Biochemist: Which surface of this gammaproteobacterial RelE/ParE family toxin does the nanobody cover?

The target: MKKFAFVNDAAEREYRALPADIQDEFGKDLRLIQYGQEPKLPIDFLDGIGIGVIELKINGSPAYRCVYVAKYLDTVVVLHSFKKTTNGVDRKAKGVAEQRLKVLMADVRESERCKKR

The starting nanobody: QLQLVESGGGLVQPGGSLRLSCEASGFTIIDQIMGWYRQAPGKQRELVAYILLRIIIKYADSVKGRFTISRDNAKNTVYLQMNSLRPEDTAIYYCAKTDNVFPPDDDYYWGKGTPVTVSS

In silico complex, binder last:
């Protein structure tokens, strides 16, 4: 079973600010992913941010998104969670996830160097 | 055999500082979720802080700005620097290894604890 974490305190605050039922729905899928199972919610692959970056989707009015990566550290890492404000414009949210991934990746590369010593 | 050994606790006056250490053996801390928790008499054990790598860090709101979690991979040790201590920080402080950052369950491996008393 993979570990679970938020990439930083801001990512956790964003997630916990979602409505409780939305947190529960994303939480069920994040738990499945920890067990190596496929999520049941619709997903997008966000290859432009990084290989293995996936967006979980809860559609509706309003719609919600949860961006994660699960290929590092044997951990499901939530990068960014948000409520969609307008149809089709996610550039700011994708930028947040991308920046957080870059910081995470620098740290992962450093830990891999330490393990090889 | 996994082992977590806490040290650095003691008696300190309000406004003082202490540095707790947790030395791990039987595993490396490099890619593990490591944390500090505390339990005051008659209360449930609560999160103080956790760390994964250098940047995945969370603090309890009650300690934010006063406590700093850090680690030294070469010594396989996690630290908790506690500044501006208050009487309400009085508790037994536990080091832990966990697979999940949500509330405590059977996924935690606990040290024996180190007592901290903050009183005039």
């Amino acid at each position: 079973m993979k570990k679970f974490a938020f990439v930083n305190d801001a990512a956790e605050r964003e997630y916990r600010a979602l409505p409780a039922d939305i947190q529960d729905e994303f939480g069920k899928d994040l738990r499945l992913i920890q067990y190596g199972q496929e999520p049941k919610l619709p997903i997008d692959f966000l290859d432009g941010i990084g290989i293995g970056v996936i967006e979980l989707k809860i559609n509706g009015s309003p719609a919600y998104r949860c961006v994660y990566v699960a290929k590092y550290l044997d951990t499901v890492v939530v990068l960014h969670s948000f409520k969609k404000t307008t149809n089709g414009v996610d550039r700011k949210a994708k930028g947040v996830a991308e920046q957080r991934l870059k910081v995470l990746m620098a740290d992962v590369r450093e830990s891999e160097r330490c393990k090889k010593r | 055999q996994l082992q977590l050994v806490e040290s650095g606790g003691g008696l300190v006056q309000p406004g003082g500082s202490l540095r707790l250490s947790c030395e791990a053996s039987g595993f490396t801390i490099i890619d593990q979720i490591m944390g500090w928790y505390r339990q005051a008499p008659g209360k449930q054990r609560e999160l103080v802080a956790y760390i994964l790598l250098r940047i995945i860090i969370k603090y309890a709101d009650s300690v934010k700005g006063r406590f700093t979690i850090s680690r030294d991979n070469a010594k396989n040790t996690v630290y908790l620097q506690m500044n501006s201590l208050r009487p309400e920080d009085t508790a037994i402080y536990y080091c832990a290894k966990t697979d999940n950052v949500f509330p405590p369950d059977d996924d935690y491996y606990w040290g024996k604890g180190t007592p901290v008393t903050v009183s005039s």

Structural biologist: It covers the N-terminal strand, neighbouring sheet and helix residues, and the C-terminal helix. All structures here are computed, so every effect on binding is a prediction rather than a measurement. Numbering is sequential along each chain, with no antibody scheme. Each step modifies the best binder so far, the incumbent.

Biochemist: What about histidine in place of Tyr50, arginine in place of Ile55 and tyrosine in place of Ile56?

Structural biologist: In CDR2, Tyr50 grazes target Glu12, Ile55 meets target Val103 and Asp107, and Ile56 covers target Val7. The modelled interface deteriorates. No reliable pose emerges, so disrupted hydrophobic packing is only a guess.

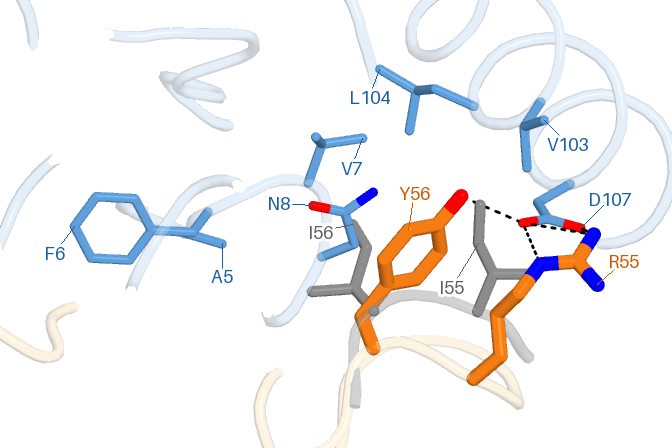
Arginine in place of Ile55 and tyrosine in place of Ile56, old side chains gray and new orange, with target residues including Val7 and Asp107 blue. Each close-up shows one of several predicted models, with close polar atoms joined by dashes; the text counts only contacts that most of the models share.

Biochemist: Serine in place of Ile30, threonine in place of Ile57 and aspartate in place of Asn100?

Structural biologist: Ile30 rests against target Ser111, Cys114 and Lys115; the others make only glancing contacts. The modelled interface deteriorates, with placement too uncertain to show why.

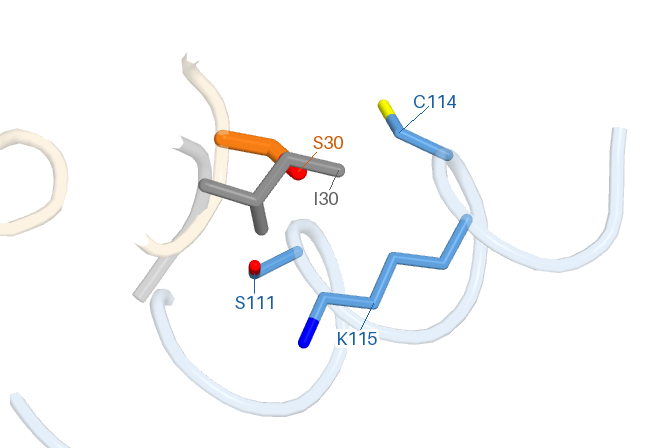
Serine in place of Ile30, with target Ser111, Cys114 and Lys115.

Biochemist: Phenylalanine in place of Leu53, aspartate in place of Asn100 and glycine in place of the binder's Asp107?

Structural biologist: Only Leu53 has substantial contacts, with target Leu73, Asp107 and Val108. Again the modelled interface deteriorates, leaving no dependable pose to interpret.

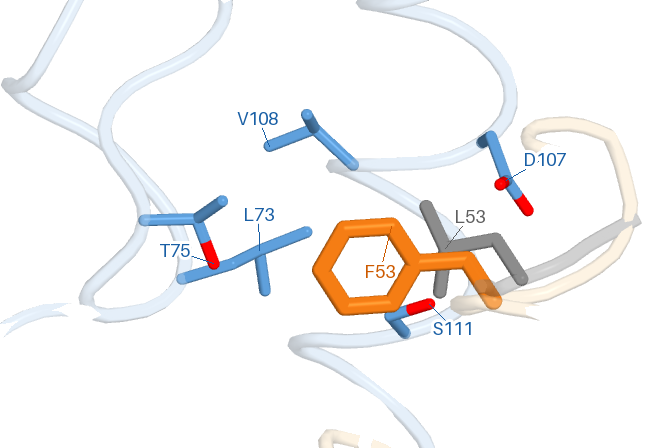
Phenylalanine in place of Leu53, with target Leu73, Asp107 and Val108.

Biochemist: Proline in place of Asp31, tyrosine in place of Leu52 and arginine in place of Leu53?

Structural biologist: Asp31 forms a salt bridge with target Lys115, and both leucines touch target Leu73. The modelled interface deteriorates. Larger, polar groups may fit badly there, but the new contacts are unresolved.

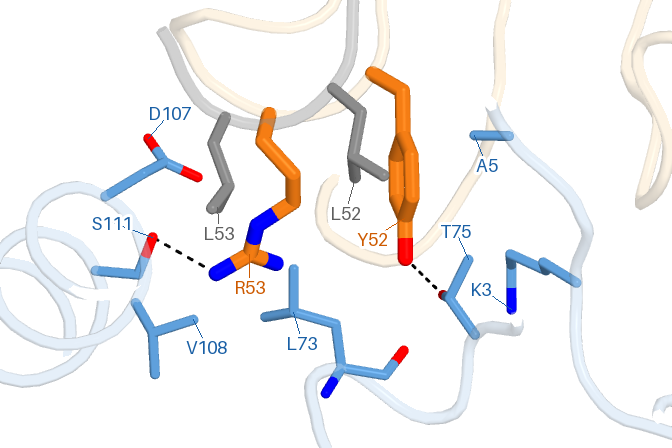
Tyrosine in place of Leu52 and arginine in place of Leu53, with target Leu73 and Val108.

Biochemist: Glutamine in place of Asn100 and glycine in place of Phe102?

Structural biologist: In CDR3, Asn100 skims target Phe4, Arg31 and Gln34, while Phe102 lies against target Phe4 and Phe6. The modelled interface deteriorates. The pose is uncertain, though glycine plausibly leaves those rings uncovered.

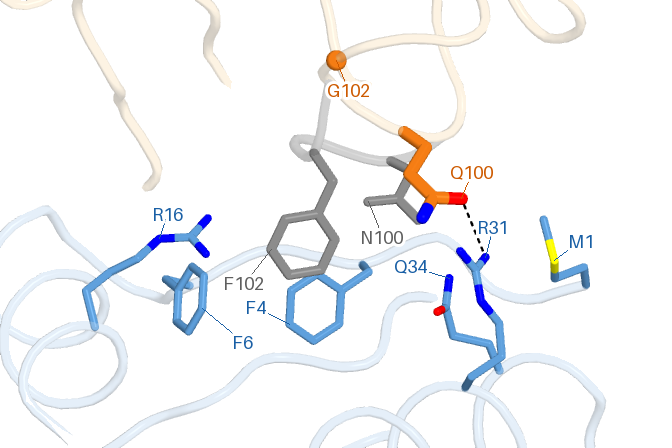
Glutamine in place of Asn100 and glycine in place of Phe102, with target Phe4, Phe6 and Gln34.

Biochemist: Glycine in place of Leu53 and threonine in place of Val101?

Structural biologist: Leu53 sits between target Leu73 and the C-terminal helix; Val101 contacts target Phe4 and Ala5. The modelled interface improves, making this the incumbent. Gly53 keeps little contact, but Thr101 hydrogen-bonds to the target's Phe4 backbone through both backbone and side chain. Leu52 also gains target Thr75, and Asn100 bonds to target Gln34. Better strand pairing may explain it, although neither substitution is isolated.

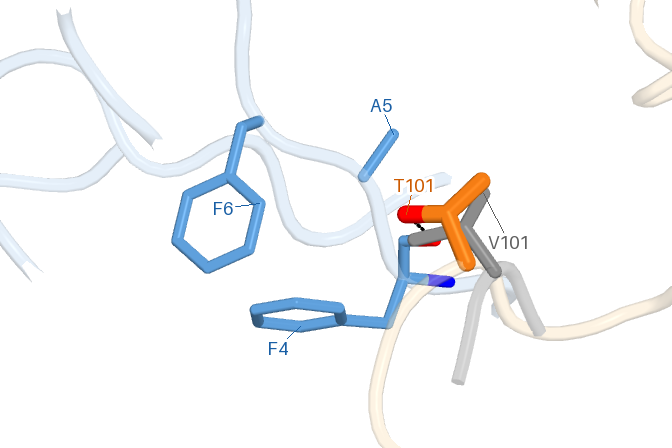
Threonine in place of Val101, with target Phe4, Ala5 and Phe6.

Biochemist: Serine in place of Asn100, leucine in place of Phe102 and tyrosine in place of Pro103?

Structural biologist: Asn100 has that Gln34 bond, Phe102 touches target Phe4, Phe6, Tyr15 and Arg16, and Pro103 has no steady partner. The modelled interface improves, and all three carry forward. Ser100 gives up the bond, but Leu102 keeps the aromatic contacts, and both it and Thr101 gain backbone hydrogen bonds to target Arg16. Target Arg31 now meets binder Tyr103 and pairs with binder Asp106. The loop probably seats better as a whole.

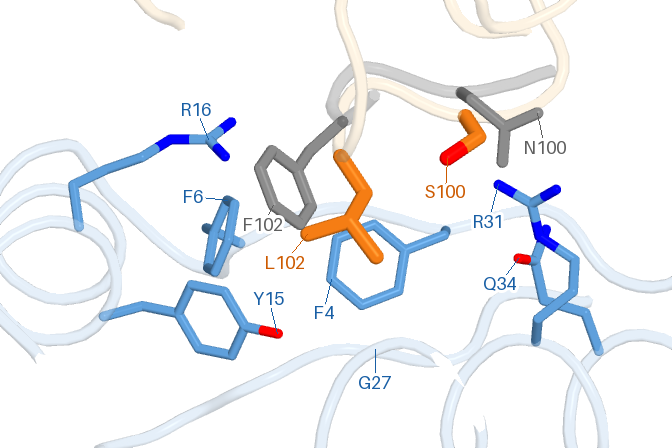
Serine in place of Asn100 and leucine in place of Phe102, with target Phe4, Tyr15 and Arg16.

Biochemist: Glutamate in place of Asp99 and valine in place of Thr101?

Structural biologist: Both original residues pair with the target's Phe4 backbone. The modelled interface is essentially unchanged, so the incumbent stays. The pairing survives, Val101 adds packing, and target Arg31 trades binder Tyr103 and Asp106 for binder Asp107. Gains and losses may cancel.

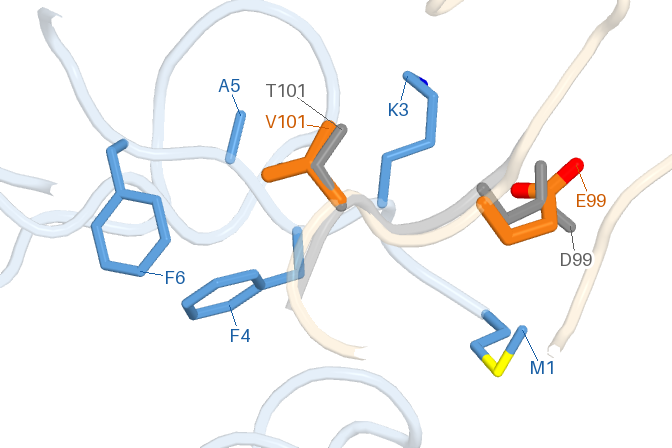
Glutamate in place of Asp99 and valine in place of Thr101, with target Met1 and Phe4.

Biochemist: Alanine in place of Arg54, tyrosine in place of Ser100 and phenylalanine in place of Tyr103?

Structural biologist: Arg54 forms a salt bridge with target Glu110, Ser100 makes faint contacts, and Tyr103 leans on target Arg31. Here the modelled interface deteriorates. Tyr100 reaches target Phe4, but the salt bridge goes, Phe103 only grazes Arg31, and Thr101 loses target Arg16. Those losses probably outweigh the added packing.

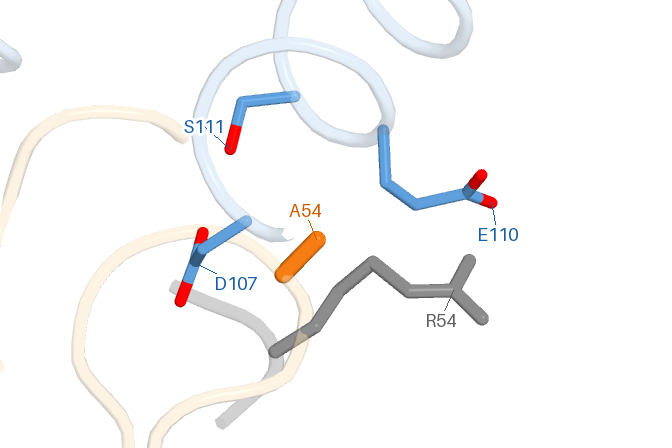
Alanine in place of Arg54, with target Asp107, Glu110 and Ser111.

Biochemist: Leucine in place of Ile30, glycine in place of Arg54 and threonine in place of Leu102?

Structural biologist: Ile30 and Arg54 touch the target's C-terminal helix, and Leu102 covers its aromatic patch. The modelled interface deteriorates sharply. Thr102 retains only target Phe4, Gly54 keeps just a backbone bond, and the Arg16 bonds disappear. Threonine may be too small and polar for the patch, though its share is uncertain.

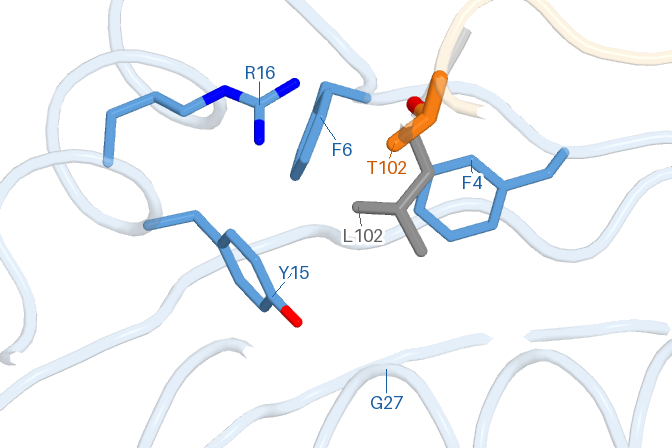
Threonine in place of Leu102, with target Phe4, Phe6 and Tyr15.

Biochemist: Aspartate in place of Ser100 and valine in place of Thr101?

Structural biologist: Ser100 brushes target Phe4, Arg31 and Gln34; Thr101 bonds to target Phe4 and Arg16. The modelled interface deteriorates greatly, even though Asp100 gains a salt bridge to Arg31 and a hydrogen bond to Gln34. Binder positions 101 and 102 both lose Arg16, suggesting that the new contacts pull the loop out of position.

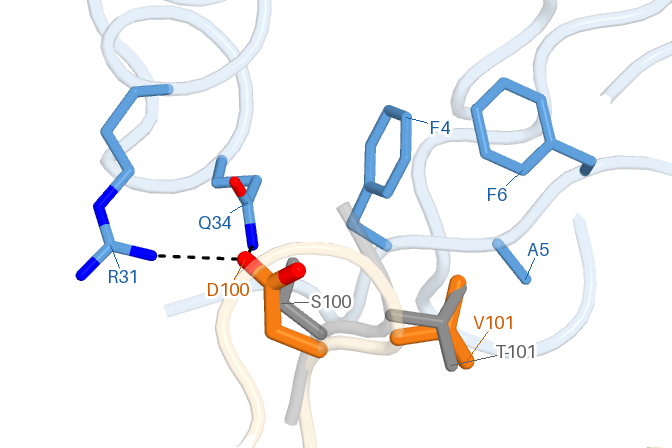
Aspartate in place of Ser100 and valine in place of Thr101, with target Phe4, Arg31 and Gln34.

Biochemist: Tyrosine in place of Arg54, arginine in place of Ser100 and valine in place of Leu102?

Structural biologist: Arg54 engages target Asp107 and Glu110, Ser100 touches little, and Leu102 spans the aromatic patch. This time the modelled interface deteriorates severely. Tyr54 lacks the salt bridge, Arg100 approaches the likewise positive target Arg16, and Val102 loses target Phe6 and Tyr15. Repulsion and poorer coverage could both contribute.

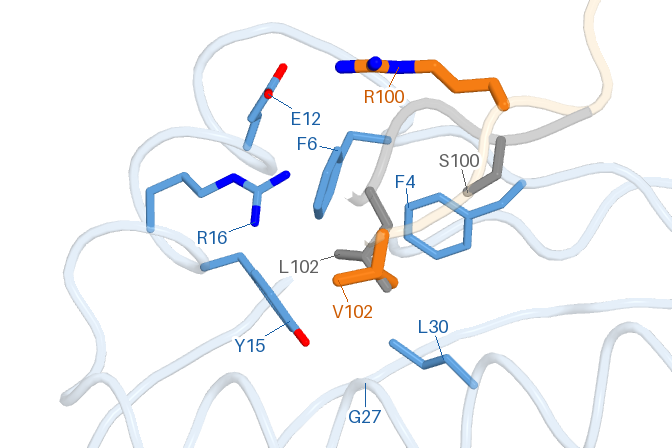
Arginine in place of Ser100 and valine in place of Leu102, with target Phe4, Tyr15 and Arg16.

Biochemist: Valine in place of Thr101 and proline in place of Asp106?

Structural biologist: Thr101 bonds to target Phe4 and Arg16, while Asp106 pairs with target Arg31. The modelled interface deteriorates. Val101 preserves the backbone bonds, but Arg31 loses its salt bridge and its contact with binder Tyr103. Since valine is tolerated alongside Glu99, where Arg31 finds another acid, the missing charge pair is the likelier cause.

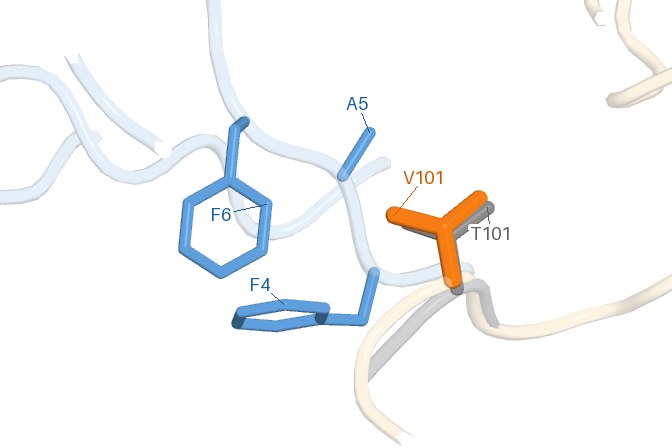
Valine in place of Thr101, with target Phe4, Ala5 and Phe6.

Biochemist: Valine in place of Leu52 and asparagine in place of Arg54?

Structural biologist: Leu52 contacts target Leu73 and Thr75; Arg54 holds target Asp107 and Glu110. The modelled interface improves, giving a new incumbent. Val52 makes only light contacts and Asn54 no steady ones, but binder Ile55 now nestles against target Leu73, Val108 and Ser111. Smaller neighbours may let it settle there.

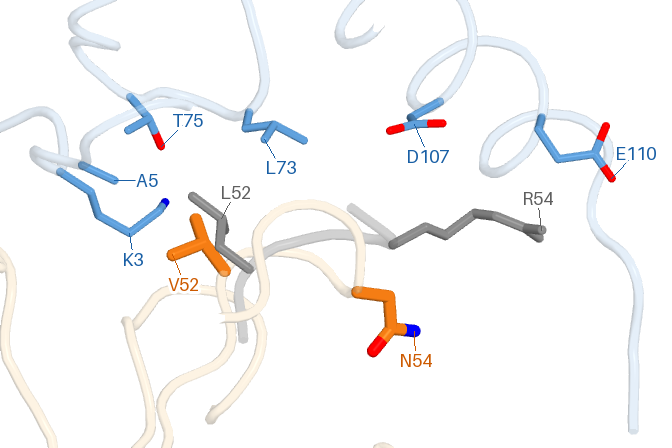
Valine in place of Leu52 and asparagine in place of Arg54, with target Leu73 and Glu110.

Biochemist: Leucine in place of Ile55 and histidine in place of Ser100?

Structural biologist: Ile55 occupies that site, and Ser100 skims target Phe4 and Gln34. The modelled interface deteriorates markedly. Leu55 lies on target Ala106 and Asp107, abandoning Leu73, Val108 and Ser111, while His100 meets target Phe4. Isoleucine's branching may matter, but histidine could share the blame.

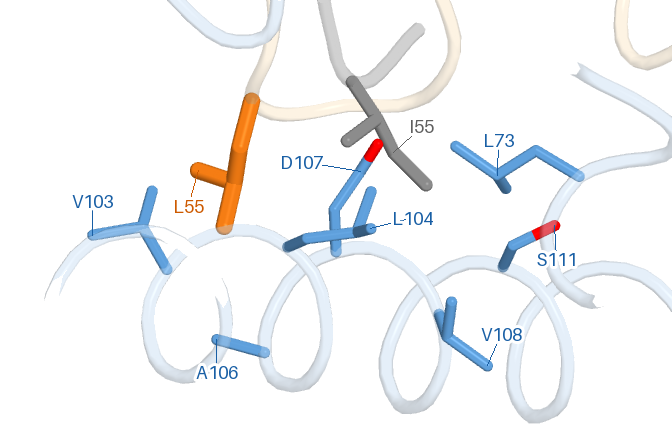
Leucine in place of Ile55, with target Leu73, Asp107 and Val108.

Biochemist: Phenylalanine in place of both Lys58 and Tyr103?

Structural biologist: Lys58 forms salt bridges with target Asp9 and Glu12; Tyr103 now just brushes target Gln23, Asp24 and Gly27. The modelled interface deteriorates steeply, and the pose shifts. Phe58 touches Asp9, Phe103 meets target Gly27 and Arg31, and Leu102 loses target Arg16. Packing probably cannot replace the charge pairing.

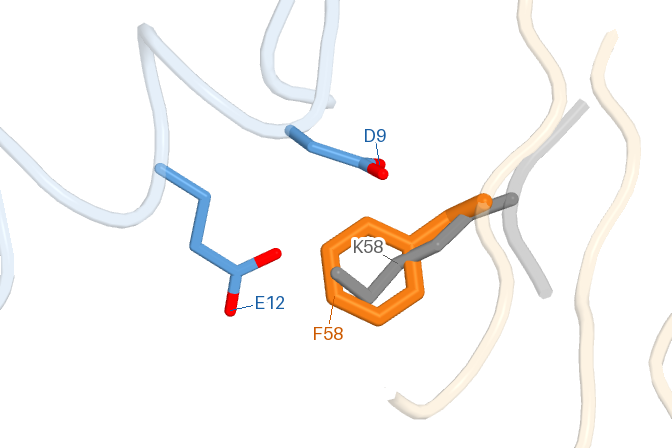
Phenylalanine in place of Lys58, with target Asp9 and Glu12.

Biochemist: Asparagine in place of Asp31 and isoleucine in place of Ser100?

Structural biologist: Asp31 lightly touches target Lys3, as Ser100 does target Phe4 and Gln34. By a wide margin, the modelled interface deteriorates. Asn31 gains a backbone bond to Lys3 and Ile100 presses against Gln34, but Thr101 loses its backbone bonds to target Phe4 and Arg16. Bulk at position 100 may distort the loop.

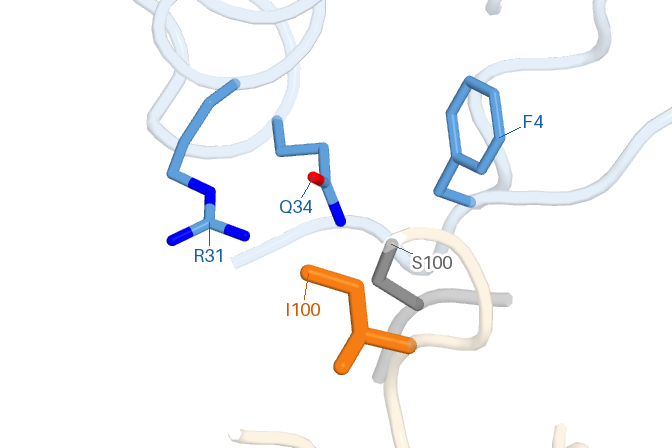
Isoleucine in place of Ser100, with target Phe4, Arg31 and Gln34.

Biochemist: Which design comes out best?

Structural biologist: The incumbent carrying Val52, Gly53, Asn54, Ser100, Thr101, Leu102 and Tyr103. It is predicted to be far better than the start, with moderate confidence in its interface.

Its sequence: QLQLVESGGGLVQPGGSLRLSCEASGFTIIDQIMGWYRQAPGKQRELVAYIVGNIIIKYADSVKGRFTISRDNAKNTVYLQMNSLRPEDTAIYYCAKTDSTLYPDDDYYWGKGTPVTVSS

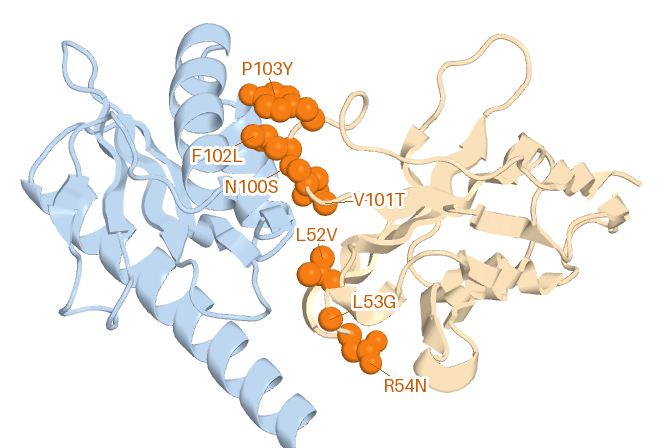
The final complex, target pale blue and binder pale orange, with side chains that differ from the start as orange spheres.

Biochemist: So what does this target want from a binder?

Structural biologist: The predictions favor a CDR3 that pairs with the target's Phe4 backbone through Asp99 and Thr101, makes backbone bonds to target Arg16, and covers target Phe4, Phe6 and Tyr15 with a leucine-sized hydrophobe at 102. In CDR2, they favor isoleucines at 55 and 56 against target Leu73 and the C-terminal helix, with compact residues at 52 to 54. Charges should be complementary: binder Lys58 for target Asp9 and Glu12, and a CDR3 aspartate for target Arg31.

They argue against bulk or charge at binder position 100, a smaller side chain at 102, and extra contacts that cost the loop its backbone bonds. Because the substitutions come in groups, each preference remains an inference.